The target is a bacterial acetyltransferase, or one domain of it, with the sequence: MDWQYENGRIYSTDENGELMCEATFIRKENGEMDIDHTYVNPVLRGQGVAAQMMEVVAEYFRKEQLKTTATCSYANIWLKRHEKLYPDILSEDTSDQAVACKIDGKH

The starting design is a 66-residue minibinder with the sequence: RAERLRRMYEEQIALYRRDPDEFVRRLARVSPRYARIMAELVDYVGLSDEDLRMVMEYLIEEEAAQ

In silico complex, binder last:
């Protein structure tokens, strides 16, 4: 997949410009990041794109020497389950909640 | 022993694929918090089987740690 990097956003689109996946993150007051949203287009079902996207995000934070928390539930769980591969990007301030990013887009 | 756990995950994966709304409804009976997490994942990410297994293992372990 071709990855695009914007301020606070890493994403990929298909050849028609349709959003295929996206992770967003914000800079906190302590200078560390928080990953607050992840999205994968339903057409990419069963392909492991969410995990692939998290690897891209983690490598980006490693290159930039940034540490992160995640309030997005998927990202939070992914980082905890892969902490052996990416301990260097994990924030020491582990408020750690898999906060259900409250979702109003459905219902 | 490990086989029973693996079979449990496979059954939950099959339910998720077949009827994700029913999967979330059943989960809500045991943990409203985890059901909200899974509903978010269903709506925004769309999990592979491996992702679903990872998430379920995490939630089970978190619950057991309480």
């Amino acid at each position: 997949m071709d990855w695009q990097y914007e301020n606070g956003r890493i994403y990929s689109t298909d050849e028609n410009g349709e959003l295929m996946c996206e992770a967003t993150f914000i800079r906190k007051e302590n200078g560390e990041m928080d990953i607050d949203h992840t999205y994968v287009n339903p057409v990419l079902r069963g392909q492991g794109v969410a995990a692939q996207m998290m690897e891209v995000v983690a490598e980006y934070f490693r290159k930039e020497q940034l540490k992160t928390t995640a309030t997005c539930s998927y990202a939070n769980i992914w980082l905890k389950r892969h902490e052996k591969l990416y301990p260097d990007i994990l924030s020491e301030d582990t408020s750690d909640q898999a906060v259900a990013c409250k979702i109003d887009g459905k219902h | 022993r490990a086989e029973r756990l693996r079979r449990m995950y496979e059954e939950q994966i099959a339910l998720y694929r077949r009827d994700p709304d029913e999967f979330v409804r059943r989960l809500a009976r045991v943990s409203p918090r985890y059901a909200r997490i899974m509903a978010e994942l269903v709506d925004y990410v769309g999990l592979s089987d491996e992702d679903l297994r990872m998430v379920m293992e995490y939630l089970i372990e978190e619950e057991a740690a309480q």

The site spans a target helix bearing S73, Y74, I77, W78, K80 and R81, a strand running from H37 to V40, and a loop around G46. The binder meets it with helix 3, helix 4 and the loop between them. All structures and binding effects are computed, not measured. Each design is compared with the reference, the best design so far, and a higher rank means better predicted binding.

D51G removes a helix 4 aspartate that hydrogen-bonds to target Y74 and rests against it. The design ranks far lower than the start and has no reliable modelled pose. Glycine offers the tyrosine no side chain and may also loosen the helix.

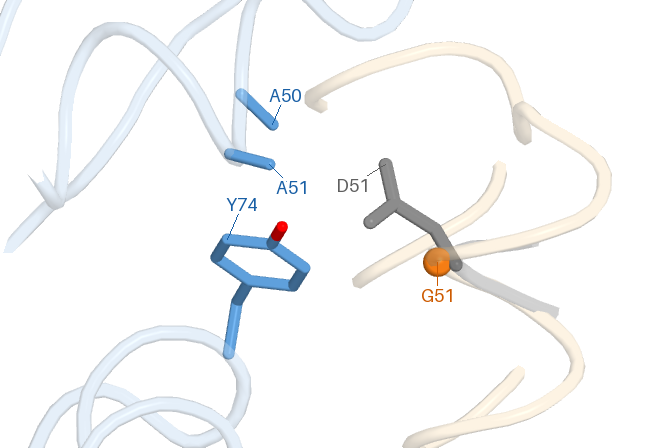
D51G overlaid on the reference pose near target A50, A51 and Y74, with the old side chain gray, the new residue orange and target residues blue. Dashes in these pictures mark polar contacts in a single prediction; the text goes by what most predictions agree on, which may be fewer bonds.

D51W replaces the same partner of target Y74 with a large aromatic residue. It too ranks far lower. The binder cannot be placed with confidence, which suggests that bulk is no substitute for a compact hydrogen-bond acceptor.

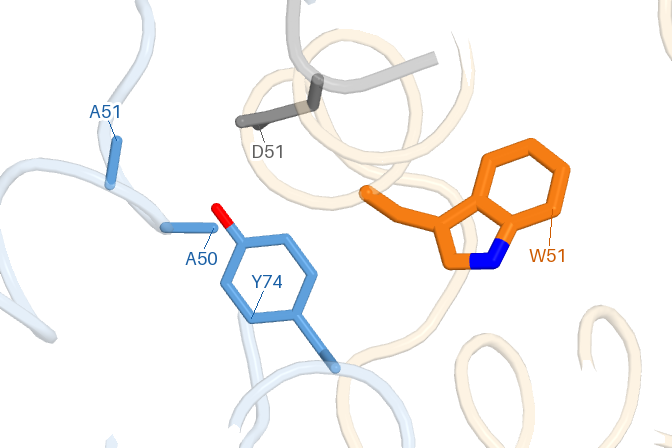
D51W overlaid on the reference pose, with target A50, A51 and Y74.

L41K puts a charge on helix 3 where leucine lies against target Y74. The result is a lower rank, with an uncertain pose. A likely cause is the cost of partly burying lysine at a nonpolar contact.

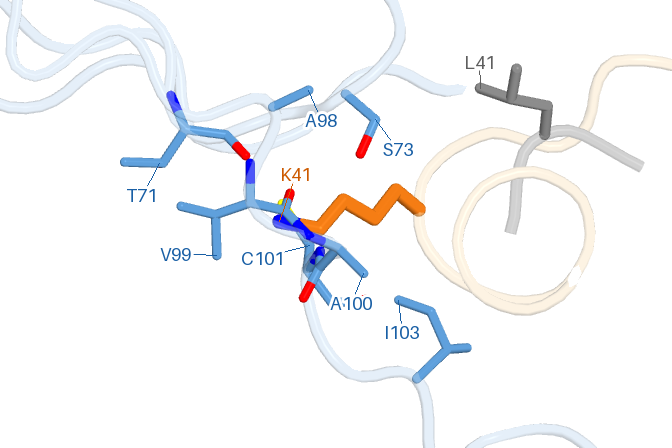
L41K overlaid on the reference pose, with target S73, A100 and I103.

I37A trims a helix 3 isoleucine that only grazes target S73 and A100. The rank falls far lower, and no dependable complex emerges. Such light contacts do not explain the loss; isoleucine may help support the binder's own fold.

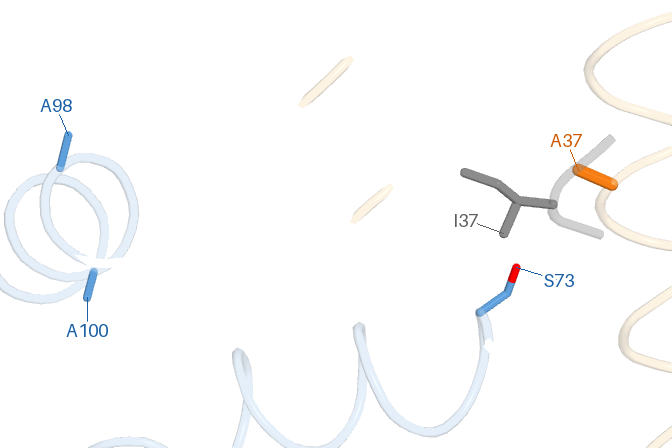
I37A with target S73, A98 and A100.

M54Y alters the helix 4 methionine nestled against target Y74, W78 and R81. This design ranks far below the reference. Its contacts are uncertain, but a rigid ring probably fits poorly where a flexible chain lay among large neighbours.

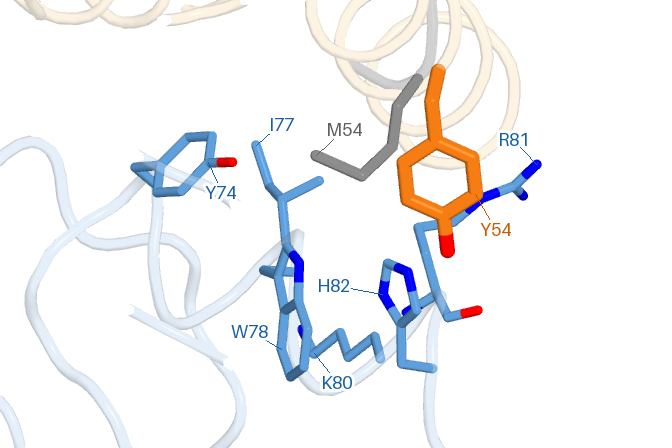
M54Y overlaid on the reference pose, with target Y74, W78 and R81.

Y58K replaces a helix 4 tyrosine that covers target I77, K80 and R81 and hydrogen-bonds to K80. It ranks much lower, without a settled pose. Losing the ring and bringing a positive charge toward two basic residues could both contribute.

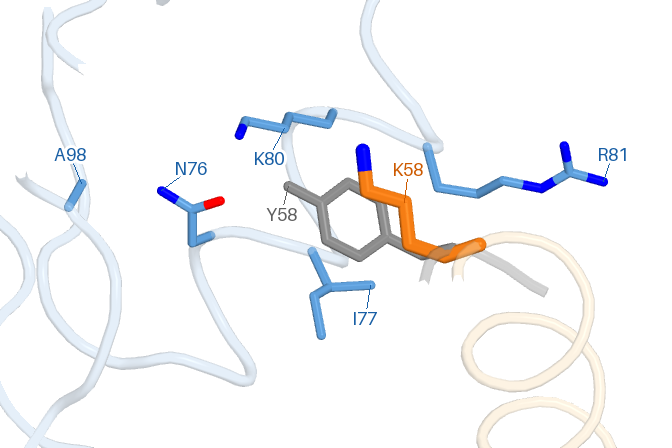
Y58K with target I77, K80 and R81.

S48L enlarges the binder loop serine that touches target G46. A far lower rank follows, and the binder's placement is unresolved. The close approach of the two loops may leave room only for a small residue.

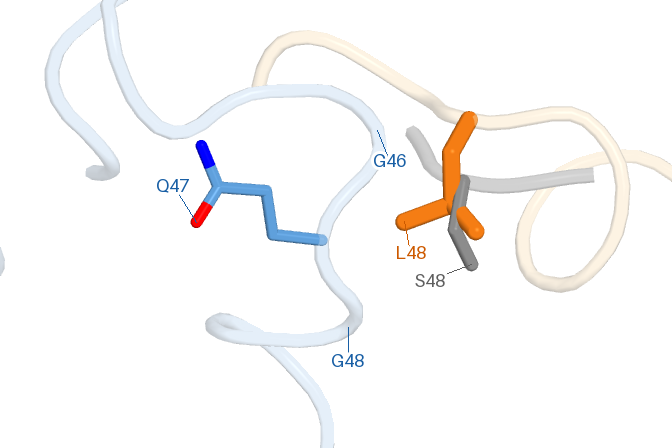
S48L with target G46, Q47 and G48.

M54L keeps a hydrophobic residue where methionine meets target Y74, W78 and R81. The design ranks lower. No trustworthy contacts are available, though branched leucine plausibly lacks the reach and flexibility of methionine.

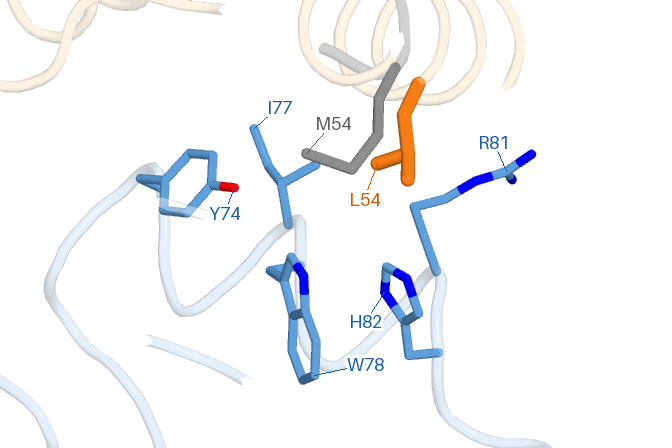
M54L with target Y74, W78 and R81.

M54G takes away that side chain against target Y74, W78 and R81 altogether. It also ranks lower and lacks a reliable pose. Since glycine and leucine cost less than tyrosine, overfilling this space may be worse than filling it incompletely.

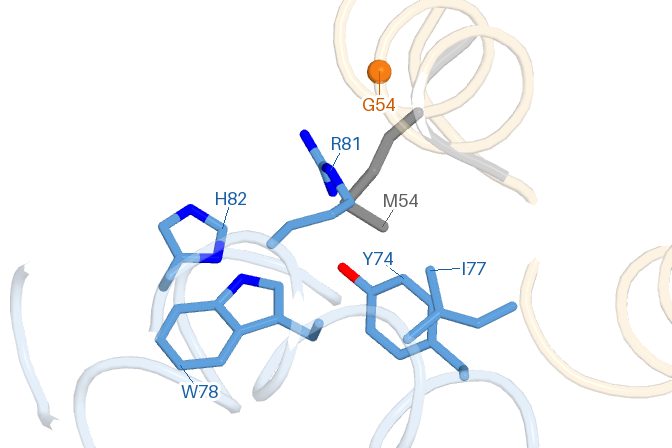
M54G with target Y74, W78 and R81.

E57D shortens a helix 4 glutamate that forms a salt bridge with target R81. This design ranks higher and replaces the start as the reference. Aspartate keeps the bridge, while binder E40 gains a hydrogen bond to the backbone of target S73 and binder V45 reaches target Y74. Binder Y58 loses contact with target R81. The shorter bridge may let the helices settle more favorably on the site.

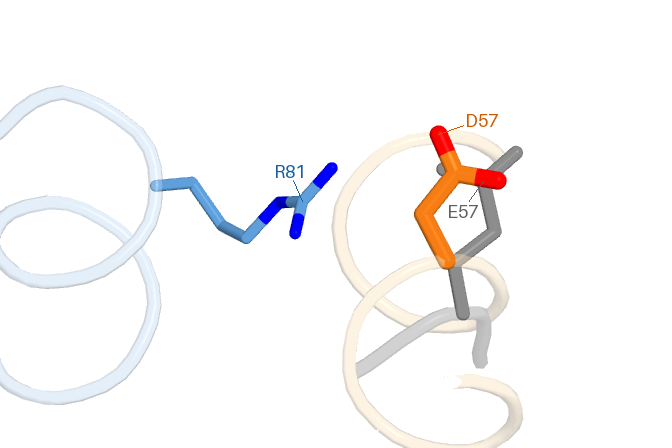
E57D with target R81.

D51H, made on the E57D background, exchanges the aspartate bonded to target Y74 for another polar residue. It ranks far lower, with no well-defined pose. Histidine can form hydrogen bonds, yet it fares like glycine and tryptophan, so the size or charge of aspartate probably matters.

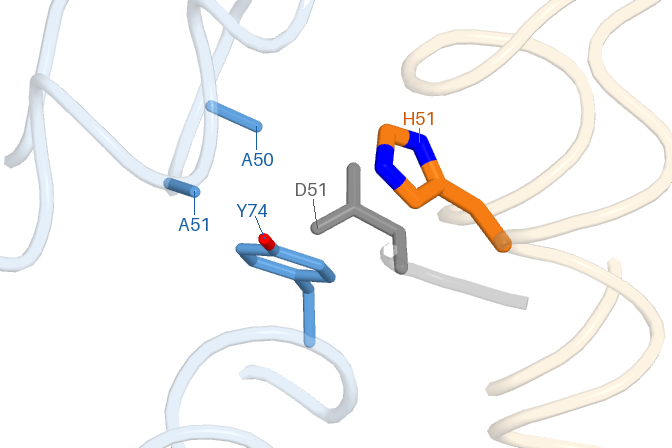
D51H with target A50, A51 and Y74.

I37H changes the isoleucine that now brushes target S73, I77, A98 and A100. The design lands far below the reference and cannot be positioned reliably. Together with I37A, this suggests a need for aliphatic bulk that the slight target contacts do not reveal.

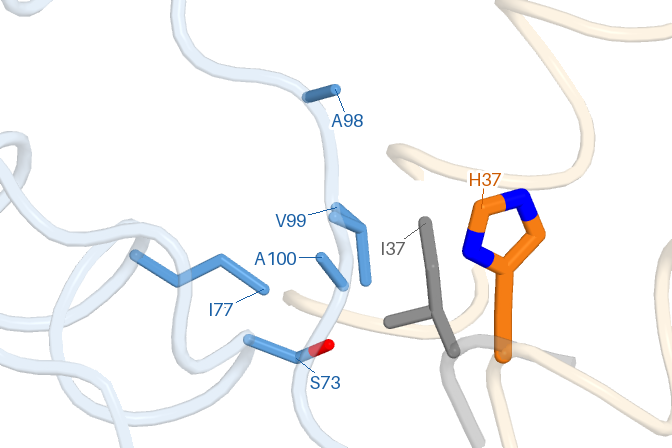
I37H with target S73, I77, A98 and A100.

Y44N replaces a helix 3 tyrosine that leans on target H37 and shares a backbone-to-backbone hydrogen bond with target V40. It ranks higher and is carried forward with E57D. Asparagine gives up the target H37 contact, keeps the V40 bond and adds a backbone hydrogen bond to target R45. The ring appears dispensable at a position that works through its main chain.

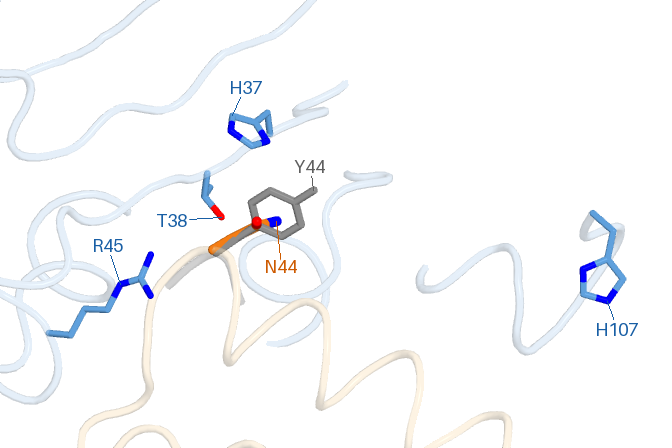
Y44N with target H37, T38 and R45.

L59F enlarges a helix 4 leucine that has no persistent contact with the target. The rank is higher, and the mutation joins the reference. Phenylalanine makes no lasting target contact either, so the interface does not explain the gain. Better packing within the binder is one possibility.

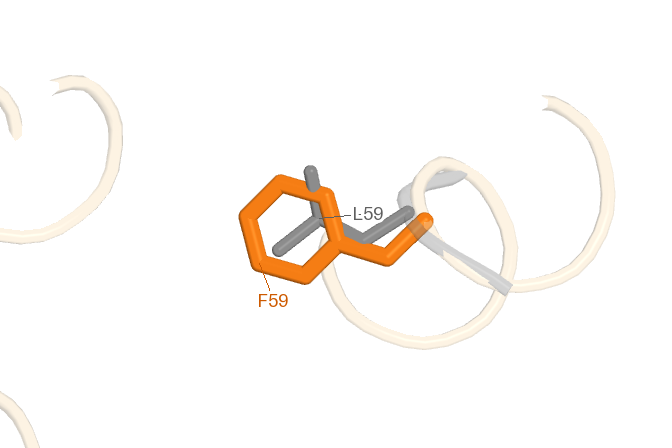
L59F, with no target residue near enough to draw.

V55Y introduces a ring where a helix 4 valine sits against target I77. This design ranks far lower. The tyrosine touches target Y74 and I77 and hydrogen-bonds to the Y74 backbone, and binder Y58 and E61 pick up contacts with target R81. However, packing is lost between binder E40 and target S73, and between binder M54 and target I77. The ring may wedge the surfaces out of their preferred fit despite its added contacts.

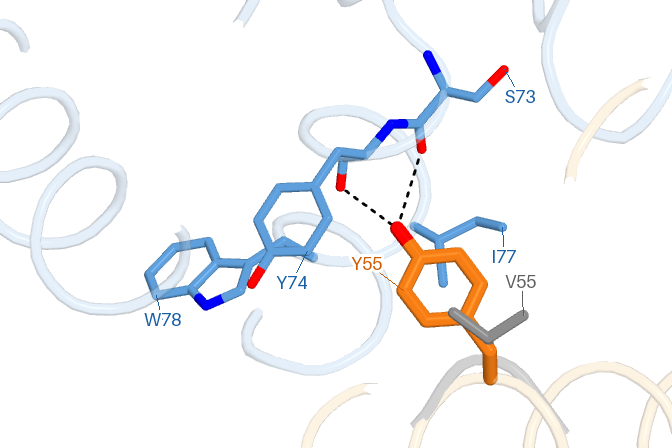
V55Y with target S73, Y74, I77 and W78.

N44Y restores tyrosine where asparagine bonds through its backbone to target V40 and R45. The reversal ranks lower, so asparagine stays. Tyrosine keeps both bonds and contacts target H37 and C101, which indicates that the R45 bond alone is not asparagine's advantage. Binder D57 and E61 gain contacts with target R81, but binder V45 leaves target A50 and binder Y58 stops packing against target K80. The larger residue may shift the binder unfavorably.

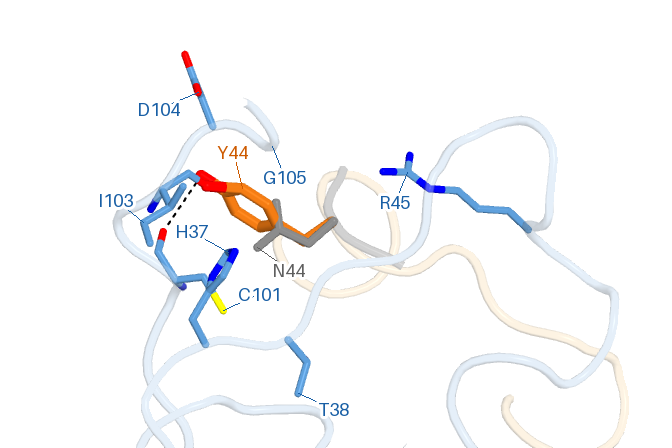
N44Y with target H37, R45 and C101.

Y58W expands the aromatic side chain lying across target I77 and K80. The rank is essentially unchanged, and the reference keeps tyrosine. Tryptophan retains only the contact with target I77. Set beside Y58K, this suggests that an uncharged ring over I77 matters more than which ring it is.

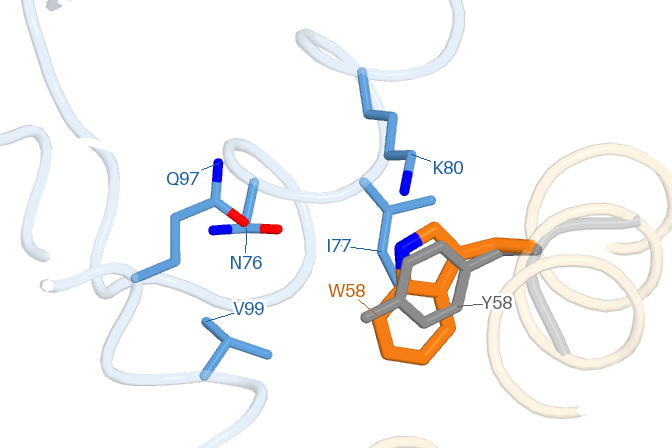
Y58W with target I77 and K80.

V45Y changes the helix 3 valine now enclosed by target T38, Y39, V40, A50 and Y74. The design ranks much lower. Tyrosine keeps most of these neighbours and hydrogen-bonds to both the side chain and backbone of target T38. Meanwhile, binder E40 loses its packing against target S73 and its bond to that residue's backbone, and binder V42 loses its backbone bond to target R45. The pocket seems too small to accept a ring without displacing helix 3.

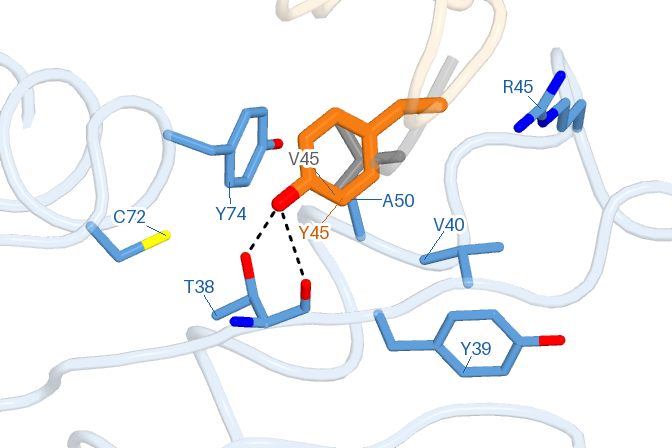
V45Y with target T38, Y39, V40, A50 and Y74.

The best design carries Y44N, E57D and L59F and ranks far higher than the start. Its interface is confidently predicted, and its sequence is: RAERLRRMYEEQIALYRRDPDEFVRRLARVSPRYARIMAELVDNVGLSDEDLRMVMDYFIEEEAAQ

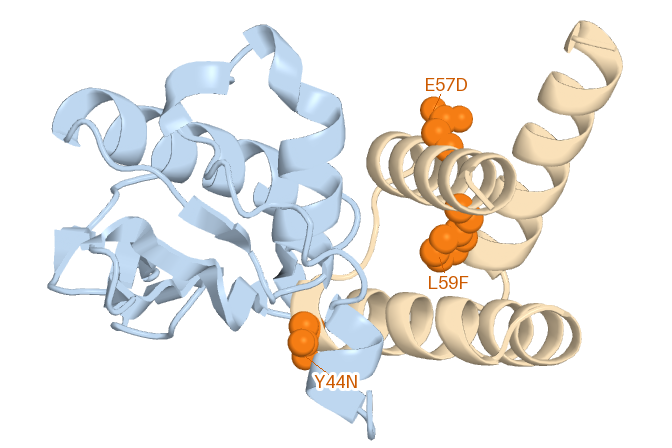
The final complex, with the target pale blue, the binder pale orange and the side chains that differ from the start as orange spheres.

For this target, the predictions favor a binder that surrounds target Y74 and I77 with closely fitted side chains: leucine at binder position 41, compact valines at 45 and 55, flexible methionine at 54, and aspartate at 51 to hydrogen-bond with the tyrosine. An aromatic residue at 58, either tyrosine or tryptophan, covers target I77.

Around this center, the favored design makes polar contacts. Binder E40 hydrogen-bonds to target S73, and the backbone of binder residues 42 to 44 engages target V40 and R45, with asparagine preferred to tyrosine at 44. Binder D57, E62 and R36 form salt bridges with target R81, K80 and D104, respectively, although of these only position 57 is varied. The predictions also favor isoleucine at binder position 37 and phenylalanine at 59, despite little or no target contact. They disfavor rings at 45, 54 and 55, shorter side chains at 54, lysine at 41 or 58, leucine in place of the small serine at 48, and every tested replacement of binder D51.